# Design review: a minibinder for a DUF447 family protein

Target, a DUF447 family protein from Gammaproteobacteria: MIHETLITTVNAQGVAHIAPMGVRIEDGHYVIQPVKPNLTLNNMLETQAAVINYCDDVRIFVGTLTGRRDWPLLPAQQVNGYFLADTLTHTELKLVHIKDDVMRPQVFCKAVHSVIHKPFLGFNRAQFSVLEAAILISRIDSLPWKQVKTELDYLRTGLDKTAGDRERQAWTWLMQAVERYRVYKSR

Starting minibinder: MDKYDEAWEALTEEEKELFEKYADEVKEKYPGYLENVFQFADSPSKEALGFFFLLALEQYYKENQ

The predicted pose of the binder on its target:
């Protein structure tokens, strides 16, 4: 099972980086598989630490795709790093070892601290629609426009029925990116 | 050639001229941005990298008006 999370890391100078990352739990370890070259991987090699954010603010996920990076951060308690101020749960990690690979190393970590800030309130269809639309748009150059349009129209139903202000804002950013892409293609 | 160089080379000359001032600042301010695109896309094309770099340039330009 892979969890869609946001990972925060810092470099040796304390500069934060936020990245979307799938995380699995394997034999008491938290495992990620970044694609090389990767700033999250480089930061973890420098500082031996990372923070998992189990976050439901889909604006942050979409922000990593649309060039929005300035999100409120709070200092981690036991590792050199930060957690997202609006996260539901954060888990502070120490690097244990890496199974190296030319392109997709497996990075094995142990949790040293974990805090639940807010409860999980259940699934939301608009959050699903935003995440799927982000994935779709990241591949927009490889798909016919008619297919992209059809899939976005399908996803919009979940958004229209269940979205709050955050989900609507994230959707707006994604649709602006789609419109920008159509202009880019016409150049 | 790194992802930023590929992304920059995918821009038209008109796009490059429009954003020349901010390109180096975007690389500095948004390190790892194009790598985050790889977390959503499996093996994005040079054209996709160029497009997403253009989005980051535009967002940075708006923030620094």
């Amino acid at each position: 099972m892979i969890h869609e999370t946001l990972i925060t890391t810092v470099n040796a100078q304390g500069v934060a980086h936020i990245a979307p990352m799938g995380v699995r739990i394997e034999d008491g370890h938290y495992v990620i598989q970044p694609v090389k070259p990767n700033l999250t991987l480089n930061n973890m090699l420098e500082t031996q630490a990372a923070v998992i954010n189990y976050c439901d603010d889909v604006r942050i996920f979409v922000g990593t795709l649309t060039g929005r990076r300035d999100w409120p951060l709070l200092p981690a308690q036991q590792v050199n790093g930060y957690f997202l101020a609006d996260t539901l749960t954060h888990t502070e990690l120490k690097l244990v070892h890496i199974k190296d690979d030319v392109m997709r190393p497996q990075v094995f970590c142990k949790a040293v601290h974990s805090v639940i800030h807010k409860p999980f309130l259940g699934f939301n269809r608009a959050q699903f629609s935003v995440l799927e639309a982000a994935i779709l748009i990241s591949r927009i150059d490889s798909l016919p426009w008619k297919q992209v349009k059809t899939e976005l129209d399908y996803l919009r139903t979940g958004l229209d029925k269940t979205a709050g202000d955050r989900e609507r804002q994230a959707w707006t950013w994604l649709m602006q990116a789609v419109e920008r892409y159509r202009v880019y293609k016409s150049r | 050639m790194d992802k930023y160089d590929e992304a920059w080379e995918a821009l038209t000359e008109e796009e490059k001229e429009l954003f020349e001032k901010y390109a180096d600042e975007v690389k500095e301010k948004y390190p790892g941005y194009l790598e985050n695109v790889f977390q959503f896309a499996d093996s994005p094309s040079k054209e996709a990298l160029g497009f997403f770099f253009l989005l980051a340039l535009e967002q940075y330009y708006k923030e620094n008006q």

Nobody measured binding here; the structures and the effects of every change are the output of a structure prediction model.

## Round 1: T12A, Q39R and L55K

Together, these three changes brought a large predicted loss of affinity. In the starting design, the binder's T12, in a loop, packed against the target's R187. Q39, on helix 3, lay against the target's P20 and M21, and L55, on helix 4, against A177 and R180. The model could not place the variant reliably, so its new contacts cannot be read. One possible reason is that Q39R and L55K put positive charge where the neighbors were nonpolar or already positive, but the round cannot separate the three. The starting design remained the working design.

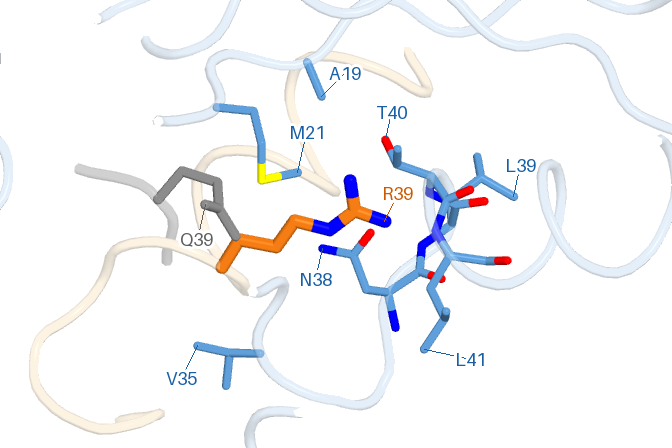
Q39R laid onto the earlier design's pose, with the old side chain in gray, the new one in orange and the target's residues, including M21, V35 and N38, in blue. Only one of the repeated predictions is pictured each time, with dashes for its possible hydrogen bonds; the text counts only contacts that most of the models share.

## Round 2: A41N, F52D and L54F

With A41N, F52D and L54F in place, the binder was predicted to bind the target much worse. A41, on helix 3, had packed on the target's S138. On helix 4, F52 had covered L65 and S138, while L54 had rested on Y184. No dependable arrangement came back for the variant. F52D probably hurt, since it swapped a large aromatic side chain for a small charged one beside the target's nonpolar L65. The shares of A41N and L54F stayed unknown, and the working design did not change.

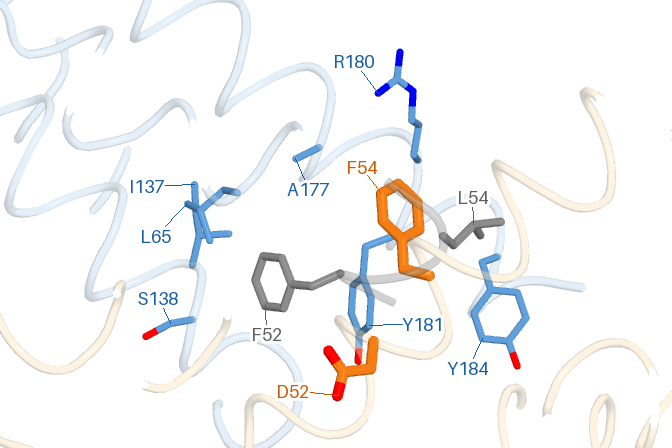
L54F and F52D, shown with target residues L65, S138, R180 and Y184.

## Round 3: A10L, E47V and Q59R

This trio was predicted to weaken affinity for the target severely. A10, on helix 1, had used its backbone to hydrogen-bond the target's R187, a contact that does not depend directly on the side chain. E47, on helix 4, had packed on Y184, hydrogen-bonded it through its backbone and formed a salt bridge with K185. Q59, farther along that helix, had packed on G67 and R68 and hydrogen-bonded R68. The prediction gave no trustworthy new contacts. Q59R may have added repulsion by bringing a second positive charge to R68, though nothing here isolates it. The variant was dropped.

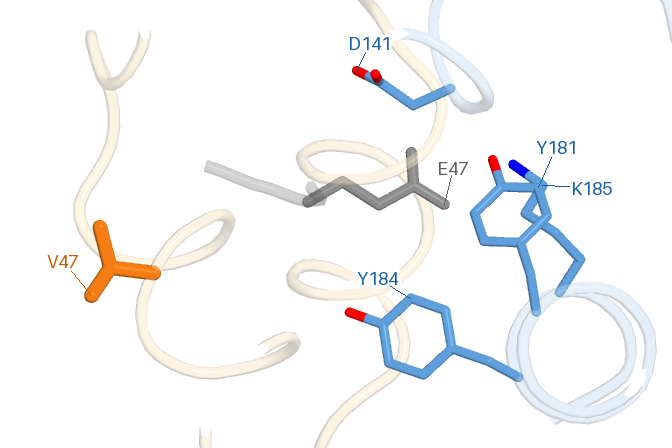
E47V laid onto the earlier design's pose, beside target residues D141, Y184 and K185.

## Round 4: Q59D

The Q59D form of the binder was predicted to grip the target far less tightly. This change was made alone, so the loss belongs to it. The original glutamine had packed on the target's G67 and R68 and hydrogen-bonded R68. Aspartate is shorter and negatively charged, and charge alone might have made it look welcome beside an arginine. The variant's position at the interface was too uncertain to interpret, so the contacts do not explain the result. Q59 stayed in the working design.

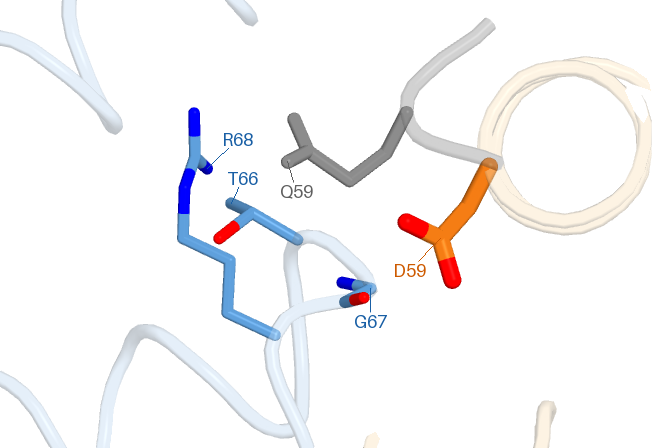
Q59D, shown with target residues T66, G67 and R68.

## Round 5: E47I

Changing E47 to isoleucine, with nothing else altered, gave a large loss in predicted affinity. The glutamate on helix 4 had packed on the target's Y184, made a backbone hydrogen bond to it and paired with the positive K185. Isoleucine is nonpolar and cannot form that salt bridge, which may be part of the cause. The model offered no firm pose to confirm it. The working design kept E47.

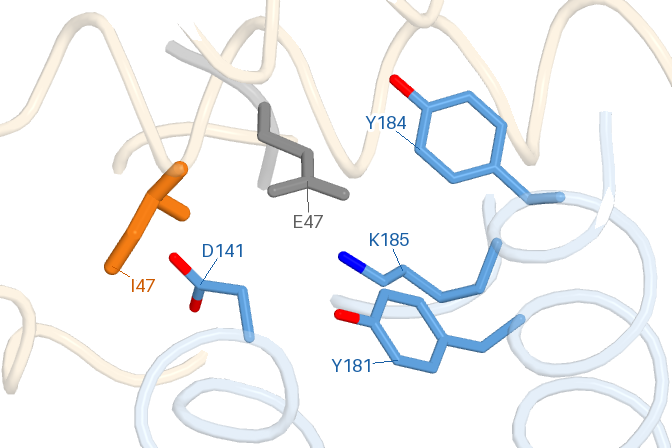
E47I laid onto the earlier design's pose, beside target residues Y181, Y184 and K185.

## Round 6: E35Q

With E35Q in place, the binder was predicted to bind the target much worse. E35, on helix 3, had packed on the target's P37 and N38, and its side chain had hydrogen-bonded the backbone of L39. Glutamine is close to glutamate in size and still polar, but it lacks the negative charge. That missing charge is the likeliest reason for the drop, although the variant's own contacts could not be determined. The working design was left as it was.

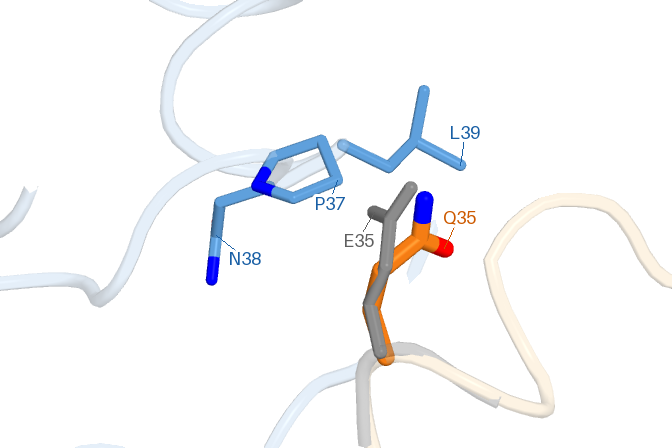
E35Q, shown with target residues P37, N38 and L39.

## Round 7: A41S, E47M and E58R

This set of changes was predicted to weaken affinity for the target by a wide margin. A41 had packed on the target's S138, and E47 had made its contacts with Y184 and K185. E58, on helix 4, had packed on R180 and formed a salt bridge with it. E58R replaced that attraction with two like charges, a plausible source of trouble. Even so, the three changes came together and the pose was unreliable, so none can be blamed singly. The working design carried on unchanged.

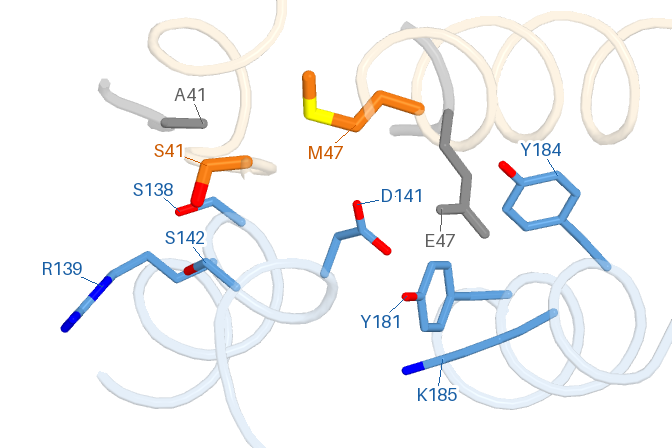
E47M and A41S, shown with target residues S138, D141, Y184 and K185.

## Round 8: F40L

The F40L form of the binder was predicted to hold the target far less tightly. F40, on helix 3, had packed on the target's P20, L65, A134 and I135, and its backbone had hydrogen-bonded S138. Leucine is also nonpolar, but smaller and without the aromatic ring, so it may have filled this largely greasy site less well. No settled pose was available to test that idea. F40 was retained.

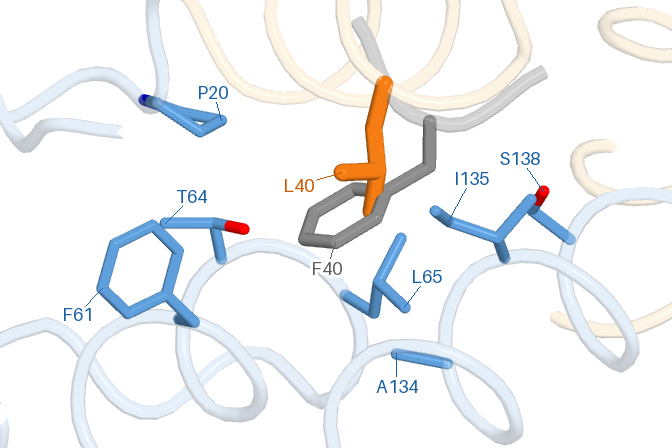
F40L, shown with target residues P20, L65, A134 and I135.

## Round 9: E35M

Methionine in place of E35 produced a large predicted loss of affinity. As before, the glutamate had lain against the target's P37 and N38 and hydrogen-bonded the backbone of L39. Methionine is nonpolar and uncharged, so it could not replace that hydrogen bond. The loss of negative charge is again a reasonable inference, shared with E35Q, but the new interface was not resolved. E35 remained in the working design.

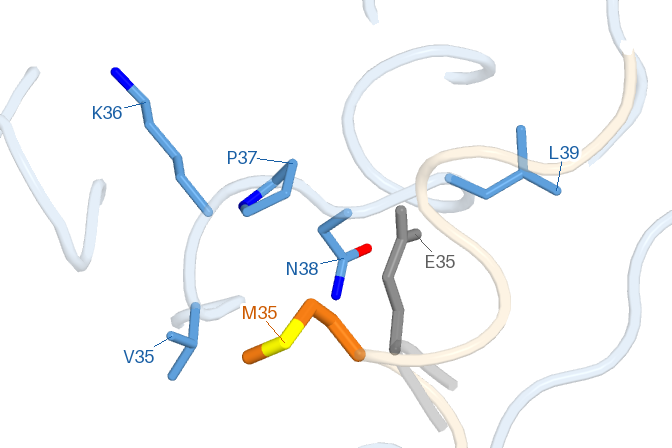
E35M, shown with target residues K36, P37, N38 and L39.

## Round 10: E35R, A41V and E58M

With these three changes made at once, the binder was predicted to bind the target much worse. E35R reversed the charge near the target's P37, N38 and L39. A41V enlarged the small residue against S138, and E58M removed the salt bridge partner of R180. Losing two negative charges may have contributed, but the variant had no reliable pose and the changes were never separated. The working design was still the starting one.

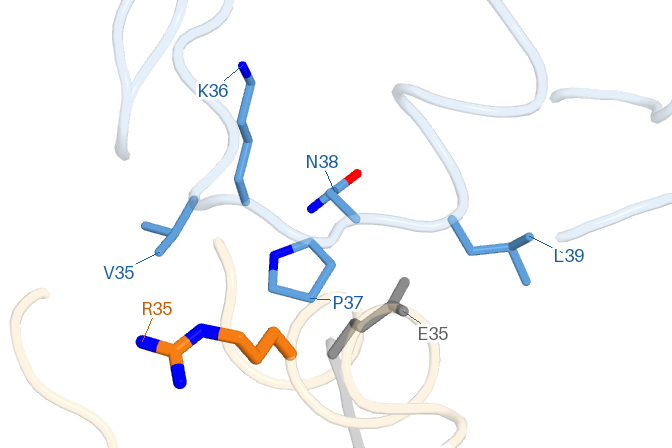
E35R, shown with target residues V35, K36, N38 and L39.

## Round 11: A48L

A48L, made alone, was predicted to improve affinity for the target, and it became the new working design. Both the old alanine and the new leucine, on helix 4, packed on the target's D141. Leucine's larger nonpolar side chain may simply have buried more surface. Elsewhere, the binder's F38 reached V35, and F51 gained a backbone hydrogen bond to Y184. Y30 lost its contacts with G67, and E47 lost its salt bridge with K185, so that bridge was not essential to the prediction.

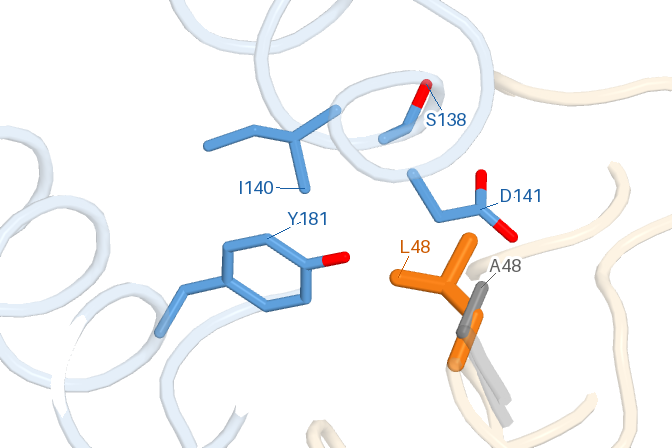
A48L, shown with target residues S138, I140, D141 and Y181.

## Round 12: F52A, L54F and E58Q

Built on A48L, this form of the binder was predicted to grip the target far less tightly. F52 had packed on the target's L65 and S138, L54 on R180 and Y184, and E58 on R180 with a salt bridge. F52A removed most of a large nonpolar side chain, and E58Q gave up a negative charge; either may have hurt. The model did not settle on a pose, and the changes were not separated. The A48L design stayed in place.

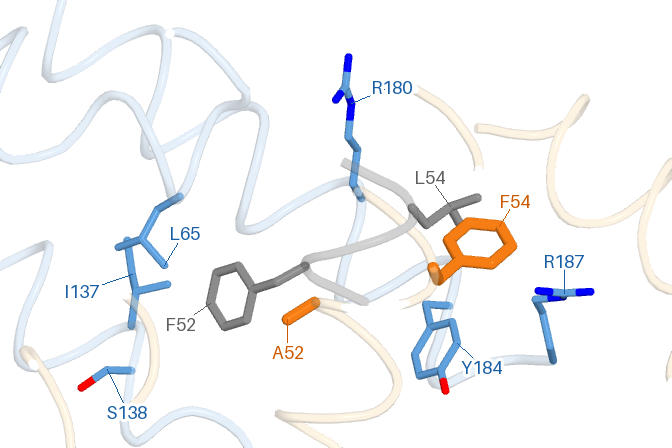
L54F and F52A, shown with target residues L65, S138, R180 and Y184.

## Round 13: Y30Q

Changing Y30 to glutamine gave a predicted gain in affinity, and Y30Q joined A48L in the working design. In the loop before helix 3, the tyrosine had packed on the target's R69; glutamine packed on both G67 and R69. A smaller, polar side chain may suit this exposed-looking, positively charged corner better. K29 also came to rest on R69, and V37 on L65. In exchange, F38 lost V35, F40 lost A134 and A41 lost S138.

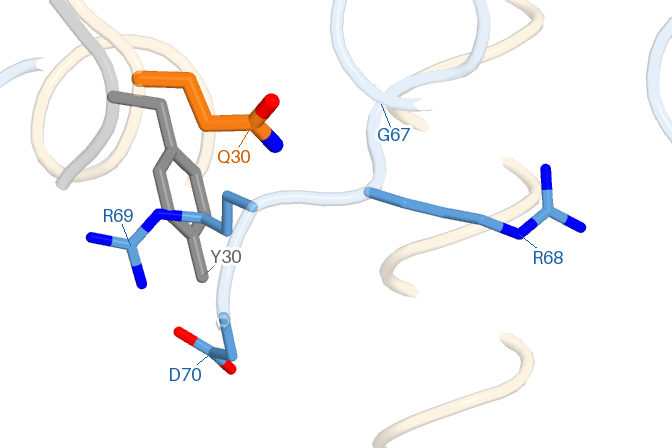
Y30Q, shown with target residues G67, R68 and R69.

## Round 14: V37I

With V37I as the only change, the binder was predicted to bind the target much worse. V37, on helix 3, had packed on the target's L65, and the isoleucine kept only a marginal touch there. F38 regained V35, but K29 lost R69, Q30 lost G67 and L55 lost A177. Isoleucine is just slightly larger than valine and equally nonpolar, so the side chain's chemistry alone does not account for so large a drop. The working design kept V37.

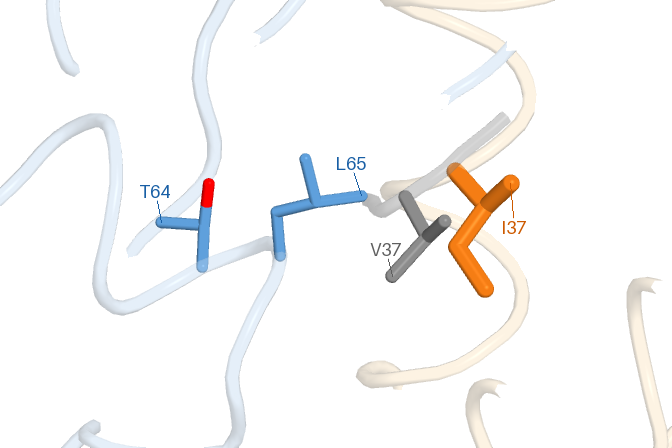
V37I, shown with target residues T64 and L65.

## Round 15: K3I, V37I and F40M

Together, K3I, V37I and F40M were predicted to improve affinity for the target, and all three were carried forward. K3, on helix 1, had made no steady contact, whereas I3 packed on the target's P37. I37 now packed properly on L65. F40 had been touching only P20; M40 packed on P20, L65, I135 and S138, with a backbone hydrogen bond to R139. Methionine's long, nonpolar side chain may suit that patch, but the gain belongs to the set. F38 gained V35 and K36, while E35 lost its hydrogen bond to L39.

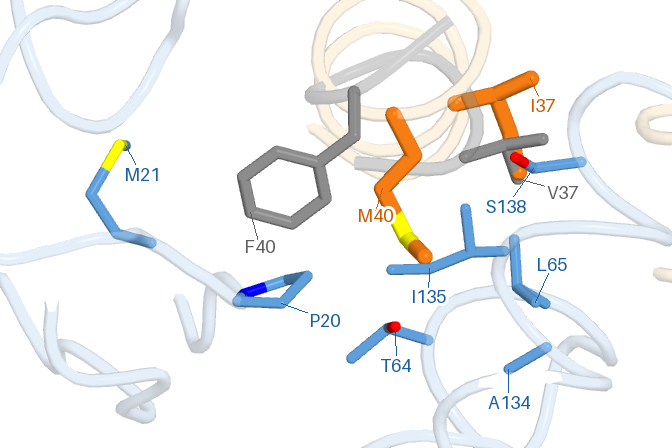
F40M and V37I, shown with target residues P20, L65, I135 and S138.

## The best design

The round 15 design, carrying K3I, Y30Q, V37I, F40M and A48L, was the best overall, with a large predicted improvement over the start.

Best design: MDIYDEAWEALTEEEKELFEKYADEVKEKQPGYLENIFQMADSPSKELLGFFFLLALEQYYKENQ

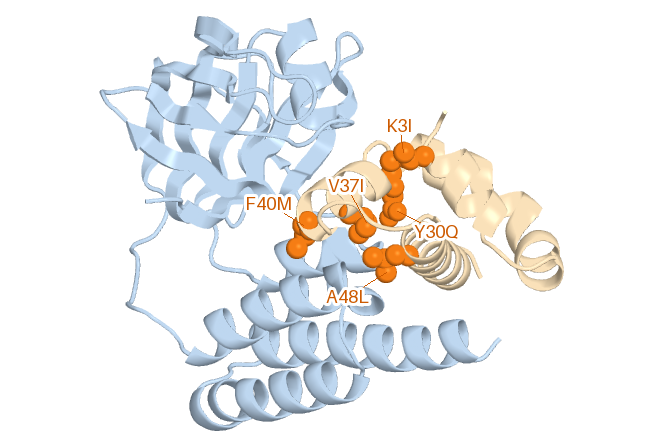
The whole complex, with the target in pale blue, the binder in pale orange and the side chains that differ from the start as orange spheres.

## What this target wants from a binder

The predictions favor a nonpolar core on helices 3 and 4. Positions 37, 40 and 52 face the target's L65 and its neighbors. F52 should stay large and nonpolar, though its replacements were only tested in company. At position 40, leucine failed alone, while methionine succeeded alongside K3I and V37I. V37I itself failed alone, so that trio is best treated as a unit. Leucine at 48 is the clearest nonpolar gain.

Around this core, the target is rich in arginine, and the predictions favor acidic partners: E15 for R187 and E58 for R180. E15 was never varied, and E58 was changed only within groups. E35 is better supported, since glutamine and methionine each failed alone. Its hydrogen bond to L39 was absent from the best design, however, so its full role is unclear. E47 also looks worth keeping, even without its salt bridge to K185.

Glutamine suits both position 30, near G67 and R69, and position 59, near R68. Aspartate at 59 is best avoided, and arginine there is suspect. Changes at A41 and L54 appeared only in losing groups, which argues for caution rather than a firm rule.